Scientist: How does this 66-residue minibinder sit on its target, a bacterial 1,4-dihydroxy-2-naphthoyl-CoA hydrolase?

Target: MCSGAGEGPVTEIELAVRSTDLDADQVVNNAVFFMYFEQARLAHLRRLGIDWSPRAFAIAATEARFLAPVSYPETLRVRAWTKQVGNSSFSLAFEAVRASDGARVAEGSSVQVWLDGNGQPCPLPDAVRRALESSLGRDP

Starting design: SPPPGPTIRLDYDPKTGNVKLVAVYKDPKGKEIVVKGEVKAVKQDDLNQVWLDFNEKVKASEAANA

Predicted complex (target, then binder):
């Protein structure tokens, strides 16, 4: 259930692992997945037509579980979808798979809180809410 | 299949900049290990670095309990 740009609830991007992503054990440092998921998050919001500024939302929570090691050179398919839409917040789910064999290598989630011009939590704008709700749930 | 790797969670309060971190994993004997962190007054732009630093702490814990 992966789609290219503009289709379905799941956004998928491809990321080439960089040699600088590796730790001393020559596998991708687990912390780097936070950045891979960030790229998938931004791609997801862009695909939904959500116009955001650098301070439109804050990350209130993020979580990751690391399932299999990843090395270099490899390509990952990183997926994002909307898990839940609240009043001032929304949560996303993430999954990363190794492109060569389809193995799941990581999964995660994040909570974003929308901010007003003073940096305070505020209700999601109607257009943002509608866009996120149109992508609710991953239909496996 | 191999057992799941660690679960790592970060919670951030944008009003105060306070970050709380927790990781949970099982050592080779099946004992649950909890690693915690807290960092104050973190700017949102610095969350990646906080995440990086904490994950290094988790790796060190895993090595110590291997």
């Amino acid at each position: 259930m992966c789609s290219g740009a503009g289709e379905g609830p799941v956004t998928e991007i491809e990321l080439a692992v960089r040699s600088t992503d590796l730790d001393a054990d020559q596998v991708v440092n687990n912390a780097v997945f936070f950045m891979y998921f960030e790229q998938a998050r931004l791609a997801h919001l862009r695909r939904l037509g959500i116009d955001w500024s650098p301070r439109a939302f804050a990350i209130a929570a993020t979580e990751a579980r690391f399932l299999a090691p990843v090395s270099y050179p490899e390509t990952l398919r990183v997926r994002a979808w909307t898990k839940q839409v609240g009043n001032s917040s929304f949560s996303l789910a993430f999954e990363a798979v190794r492109a060569s064999d389809g193995a799941r290598v990581a999964e995660g989630s994040s909570v974003q809180v929308w901010l007003d011009g003073n940096g305070q939590p505020c209700p999601l704008p109607d257009a943002v809410r509608r866009a996120l709700e149109s992508s609710l749930g991953r239909d496996p | 299949s191999p057992p799941p790797g660690p679960t790592i969670r970060l919670d951030y309060d944008p009003k105060t900049g306070n970050v709380k971190l927790v990781a949970v994993y099982k050592d080779p004997k099946g004992k649950e290990i909890v690693v915690k962190g807290e960092v104050k007054a973190v700017k949102q732009d610095d969350l990646n670095q906080v995440w990086l630093d904490f994950n290094e702490k988790v790796k060190a814990s895993e090595a110590a309990n291997a």

Colleague: Its first strand pairs with a target strand through backbone hydrogen bonds to Ala60, Thr62, Ala64 and Phe66. Its helix covers target Ala31, Phe34 and Met35, flanked by salt bridges to target Arg55 and Asp23. These structures and every change in binding are computed, with no measurement to confirm them. Each design is compared with the template, the best one so far.

Scientist: Binder Asn48, on the helix, lies against target Phe34 and Met35. With N48H, is predicted binding tightened or loosened?

Colleague: Seemingly neither. Histidine keeps only target Met35, and neighbouring helix residues shed some contacts, which suggests this patch tolerates rearrangement.

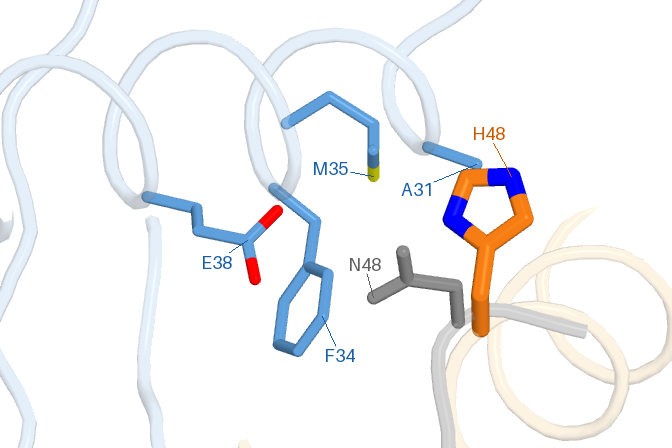
N48H, with the old side chain gray, the new one orange, and target Ala31, Phe34 and Met35 blue. Each close-up shows one of several predicted models, with close polar atoms joined by dashes; only those that persist from model to model count as bonds in the text.

Scientist: On the binder's strand, Leu10 contacts target Thr62 and Asp11 grazes target Ala60 and Ala61; its helix residue Asp45 pairs with target Arg55. Claim: L10I/D11S/D45E improves on the template. Agree or disagree?

Colleague: Disagree; it is predicted to bind worse. Both strand positions keep their contacts, but binder Glu45 loses the salt bridge. That may contribute, though the three mutations cannot be separated.

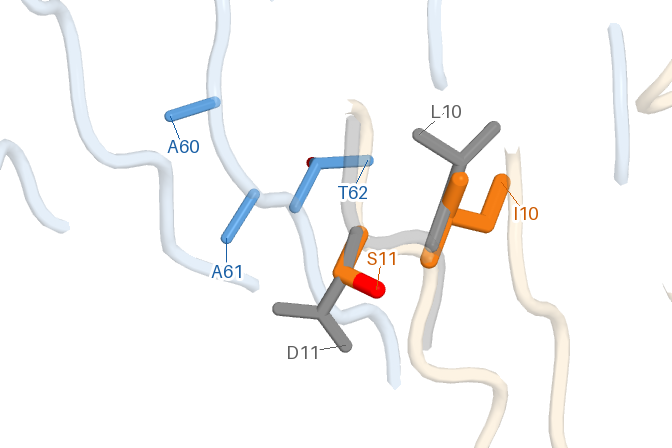
L10I/D11S beside target Ala60, Ala61 and Thr62.

Scientist: Binder Lys59, on the helix, forms a salt bridge with target Asp23. Does K59R make the binder stick better?

Colleague: No, predicted binding stays roughly where it was. Arginine pairs with both target Asp23 and Asp25, but competition from water may offset the extra attraction.

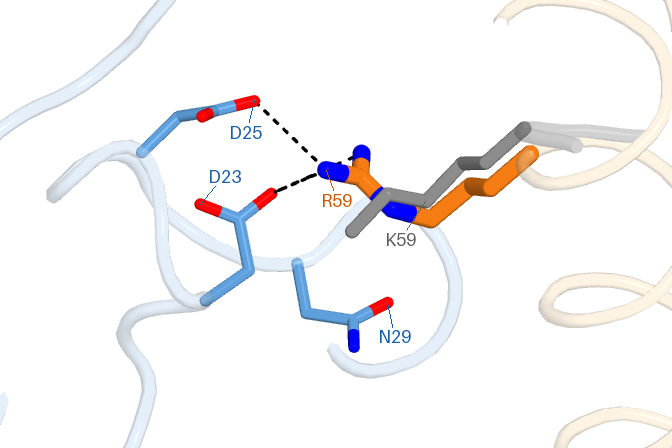
K59R near target Asp23, Asp25 and Asn29.

Scientist: Binder Thr7, on the strand, rests against target Glu63. Does T7Y tighten or loosen binding?

Colleague: Neither, going by the prediction. Tyrosine adds a hydrogen bond to target Glu63, perhaps merely replacing one with water.

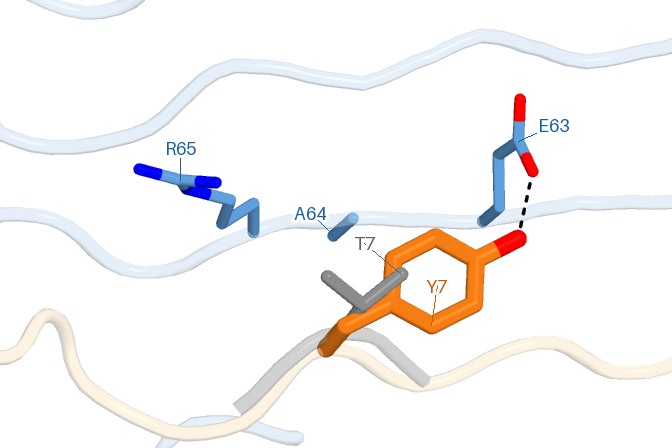
T7Y beside target Glu63, Ala64 and Arg65.

Scientist: Binder Asn55, on the helix, touches target Ala31. Suppose I claim N55R is a better binder.

Colleague: I disagree; it is predicted to bind far worse. Arginine keeps target Ala31 and adds Asn30, so the contacts don't explain the drop. A long, charged side chain may be hard to accommodate there.

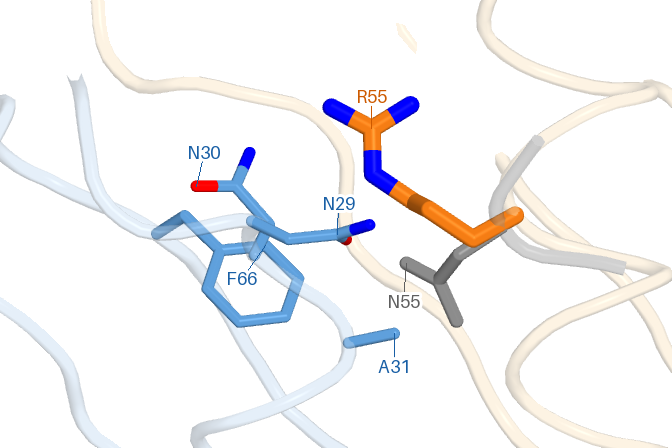
N55R near target Asn29, Asn30, Ala31 and Phe66.

Scientist: Back to binder Thr7, against target Glu63. Does T7R help the binder stick?

Colleague: No, computed binding is about level. Arginine forms a salt bridge with target Glu63 and touches target Arg65, whose like charge may cancel the benefit.

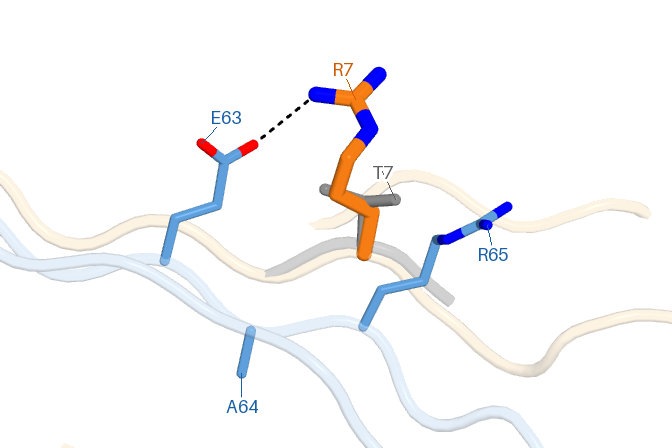
T7R beside target Glu63, Ala64 and Arg65.

Scientist: Binder Gln44, on the helix, hydrogen-bonds to the target backbone at Phe57 and leans on Ala58. With Q44V, is binding tightened or loosened?

Colleague: Greatly loosened, the prediction says. Valine only brushes target Pro54 and Ala58. It is shorter and its side chain cannot hydrogen-bond, so the helix probably loses an anchor.

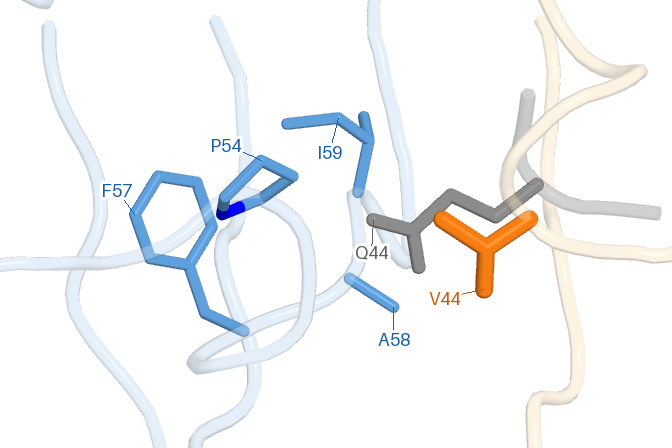
Q44V near target Pro54, Phe57, Ala58 and Ile59.

Scientist: Binder Pro6, on the strand, meets target Phe66 through packing and a backbone hydrogen bond. Claim: P6Y beats the template. Agree?

Colleague: Disagree; modelled binding is worse. Tyrosine keeps both interactions and hydrogen-bonds to target Asn30, but the salt bridge to target Asp23 disappears. Proline's rigidity may help set the strand in place.

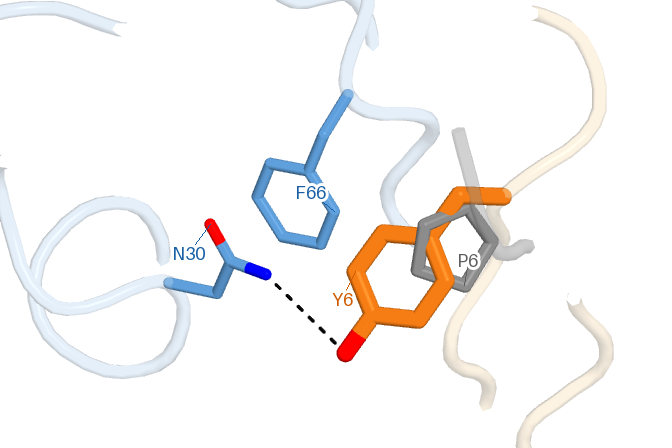
P6Y beside target Asn30 and Phe66.

Scientist: Binder Leu52, on the helix, covers target Ala31 and Met35. In your view, does L52R improve binding?

Colleague: No, it is expected to stay much the same. Arginine gives up target Met35 but retains Ala31, perhaps because its hydrocarbon stem partly stands in for leucine.

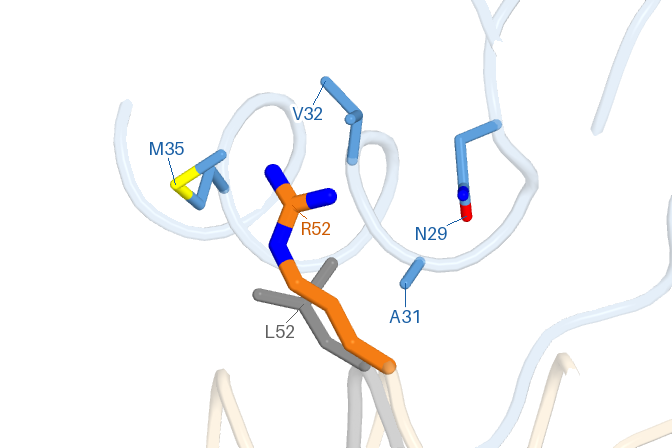
L52R near target Asn29, Ala31, Val32 and Met35.

Scientist: Binder Gly5, on the strand, shares a backbone hydrogen bond with target Phe66. Is binding tighter or looser with G5A?

Colleague: Looser, as modelled. Alanine touches target Leu67, but that hydrogen bond is gone. The pairing may need glycine's small size or backbone freedom.

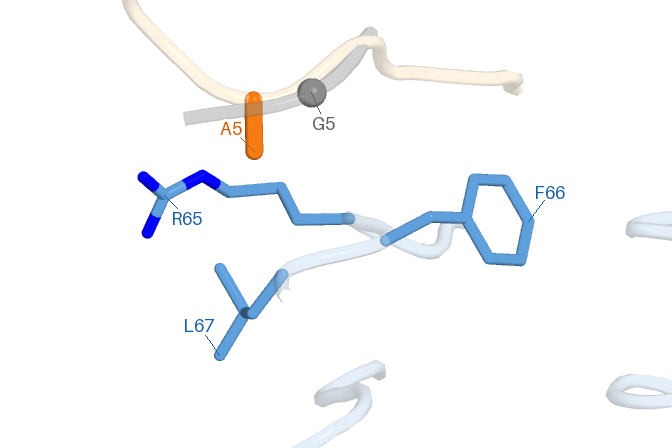
G5A beside target Arg65, Phe66 and Leu67.

Scientist: Binder Trp51, on the helix, spans target Ala31, Phe34, Thr62 and Ala64, hydrogen-bonding to Ala31's backbone. Binder Leu10 touches target Thr62, and binder Asn55 target Ala31. Would you agree that L10V/W51I/N55L binds better?

Colleague: No; it is predicted to be about equal. Binder Val10 keeps its contacts, Ile51 retains only target Phe34, and Leu55 adds target Asn30. Binder Ile8 now reaches target Phe34 and Ala64, possibly compensating for the missing ring.

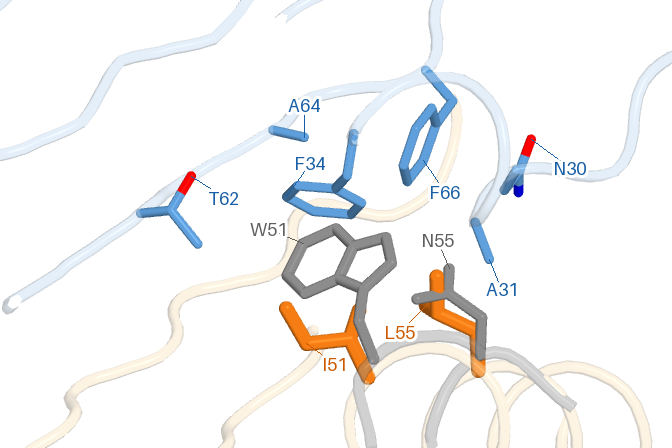
W51I/N55L near target Asn30, Ala31, Phe34, Thr62 and Ala64.

Scientist: Binder Lys15, in a loop, just skims target Gln120. Does K15A make it stick better?

Colleague: No, predicted binding hardly moves. Alanine makes no lasting contact, and the lysine probably contributes little.

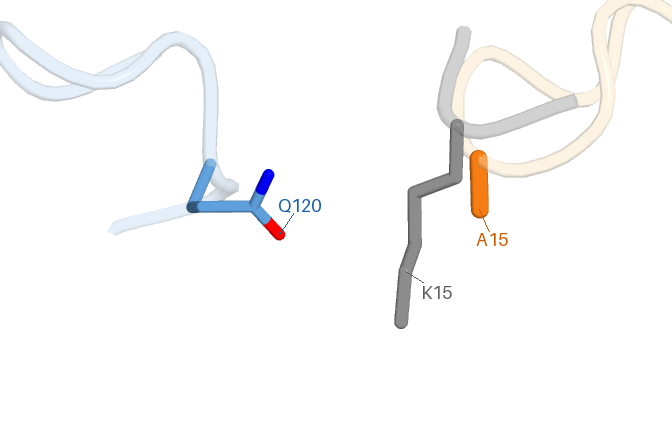
K15A near target Gln120.

Scientist: Binder Pro4, in a loop, grazes target Arg65 and Phe66; binder Pro6 lies on that Phe66, and binder Arg9 forms a salt bridge with target Glu63. With P4W/P6D/R9H, is binding tightened or loosened?

Colleague: Loosened, by the look of the prediction. Tryptophan covers target Phe66 through Pro69, but aspartate keeps only the backbone bond, and histidine trades the salt bridge for a hydrogen bond. Those losses may outweigh the gain, though no single mutation can be blamed.

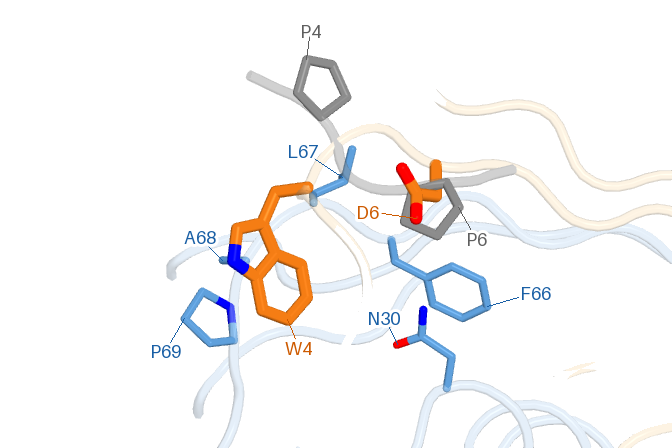
P4W/P6D, with the old binder laid onto the new pose, near target Asn30 and Phe66 through Pro69.

Scientist: Binder Pro14, in the loop after the strand, touches target Ala58. Claim: P14I is a better binder than the template. Agree or disagree?

Colleague: Agree, it is predicted to bind better and becomes the template. Isoleucine keeps target Ala58 and reaches Val113 and Pro121, probably burying more nonpolar surface. Binder Gln44 also moves its hydrogen bond to the backbone of target Ile59.

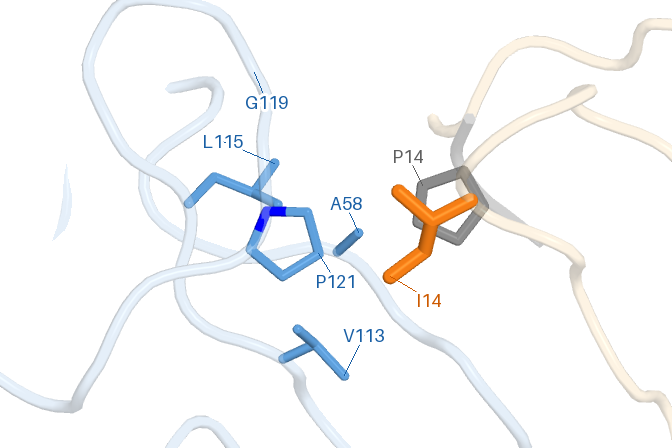
P14I near target Ala58, Val113 and Pro121.

Scientist: Binder Thr7 still rests on target Glu63. Does T7I strengthen the hold?

Colleague: No, computed binding stays about the same. Isoleucine adds contact with target Arg65, but these charged neighbours probably offer little hydrophobic burial.

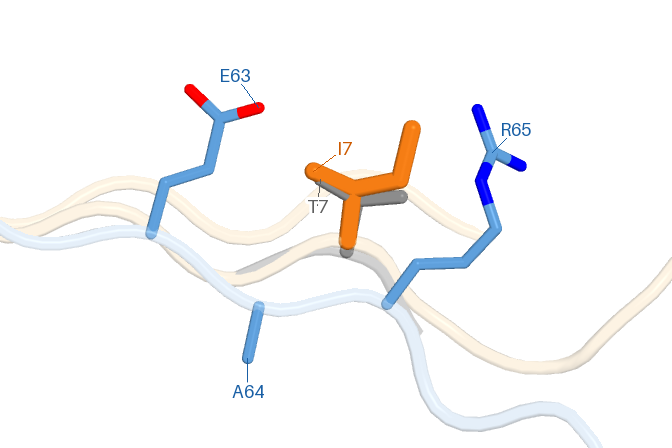
T7I beside target Glu63, Ala64 and Arg65.

Scientist: Binder Lys59 still pairs with target Asp23. On this template, does K59R tighten or loosen binding?

Colleague: Seemingly neither, in the prediction. Arginine again bridges target Asp23 and Asp25, so the second charge pair appears to be worth little.

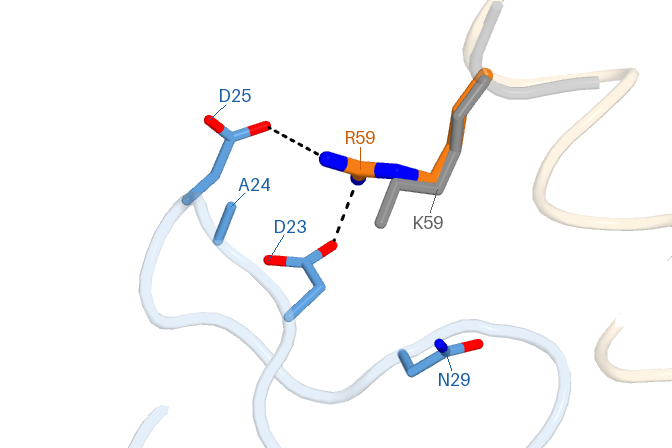
K59R near target Asp23, Ala24, Asp25 and Asn29.

Scientist: Binder Gln44 now lies against target Ala58 and Ile59, bonding to the latter's backbone. Say I claim Q44A binds better.

Colleague: I disagree; it is expected to bind worse. Alanine has no stable contact, and binder Ile14 loses target Pro121. As with valine, glutamine's reach and amide seem to be missed.

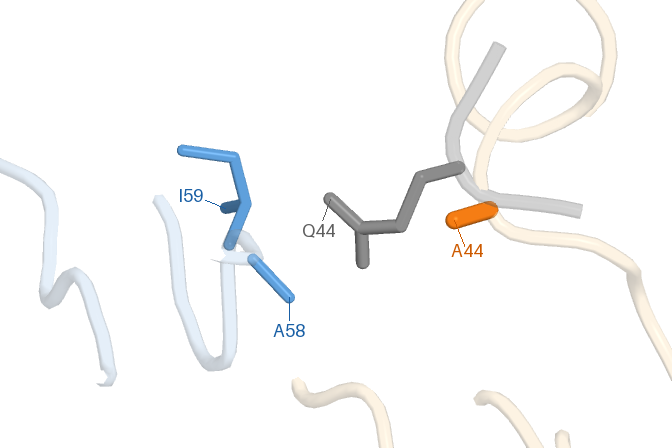
Q44A beside target Ala58 and Ile59.

Scientist: Binder Pro3, in the N-terminal loop, has no consistent contact with the target. Does P3Y make the binder stick better?

Colleague: Yes, predicted binding improves, and P3Y joins P14I in the template. Tyrosine lies across target Phe66, Leu67, Ala68 and Pro69. Its ring probably extends the interface onto this nonpolar stretch without disturbing the strand.

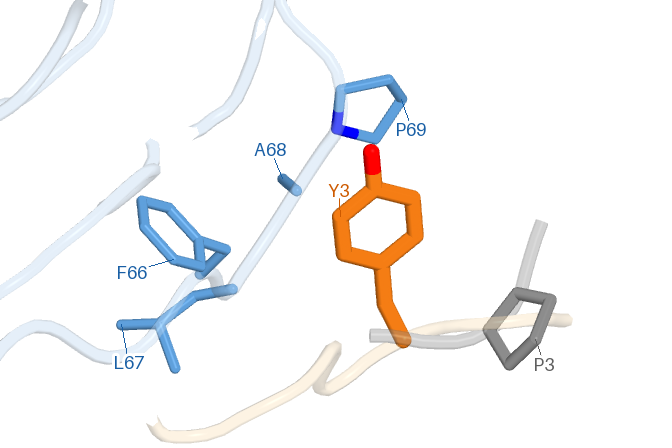
P3Y near target Phe66, Leu67, Ala68 and Pro69.

Scientist: Binder Thr7 touches target Glu63, binder Asn48 target Met35, and binder Trp51 target Ala31, Phe34 and Thr62. With T7I/N48Q/W51L, is binding tightened or loosened?

Colleague: Tightened, according to the prediction, so all three are kept. Isoleucine adds target Arg65, glutamine keeps target Met35 and hydrogen-bonds to Ala31's backbone, and leucine shares target Phe34 with binder Ile8. The smaller leucine may give its neighbours room to settle. T7I alone looks neutral on an earlier template, but no mutation here can take individual credit.

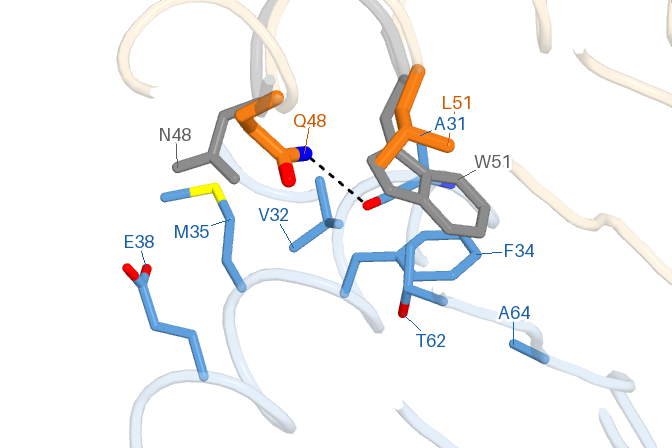
N48Q/W51L near target Ala31, Phe34, Met35 and Thr62.

Scientist: Which design comes out best overall?

Colleague: The one carrying P3Y/T7I/P14I/N48Q/W51L. It is predicted to bind far better than the start, with a confidently modelled interface.

Final design: SPYPGPIIRLDYDIKTGNVKLVAVYKDPKGKEIVVKGEVKAVKQDDLQQVLLDFNEKVKASEAANA

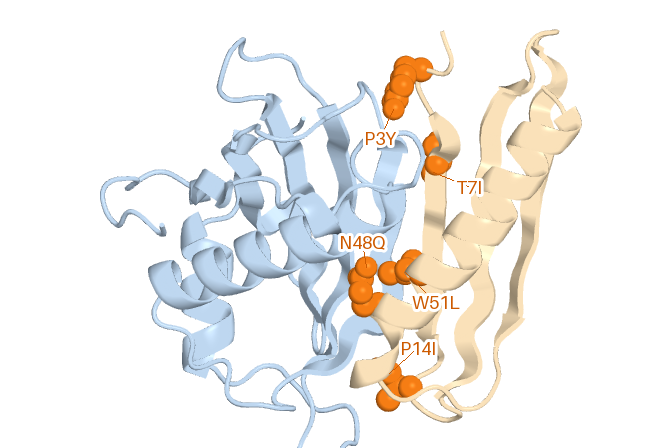
The final complex, with the target pale blue, the binder pale orange, and side chains that differ from the start as orange spheres.

Scientist: What does this target want from a binder?

Colleague: The predictions favor a strand paired along target Ala60 to Phe66 through binder Gly5, Ile8, Leu10 and Tyr12, with extra nonpolar contact at both ends. The clearest gains are an aromatic side chain at binder position 3, over target Phe66 through Pro69, and a branched hydrophobic one at 14, against target Ala58, Val113 and Pro121.

On the binder's helix, they favor Gln44 reaching the target backbone. Binder Gln48 and Leu51 suit the patch around target Ala31, Phe34 and Met35, at least together with Ile7. The best design also keeps salt bridges from binder Arg9, Asp45 and Lys59 to target Glu63, Arg55 and Asp23, respectively.

The predictions argue against short nonpolar residues at binder position 44, arginine at 55, alanine at 5 and tyrosine at 6. The single mutations tried at 7, 15, 48, 52 and 59 make little difference. Overall, they favor covering more nonpolar surface while preserving backbone hydrogen bonds, and show little reward for extra charge pairs.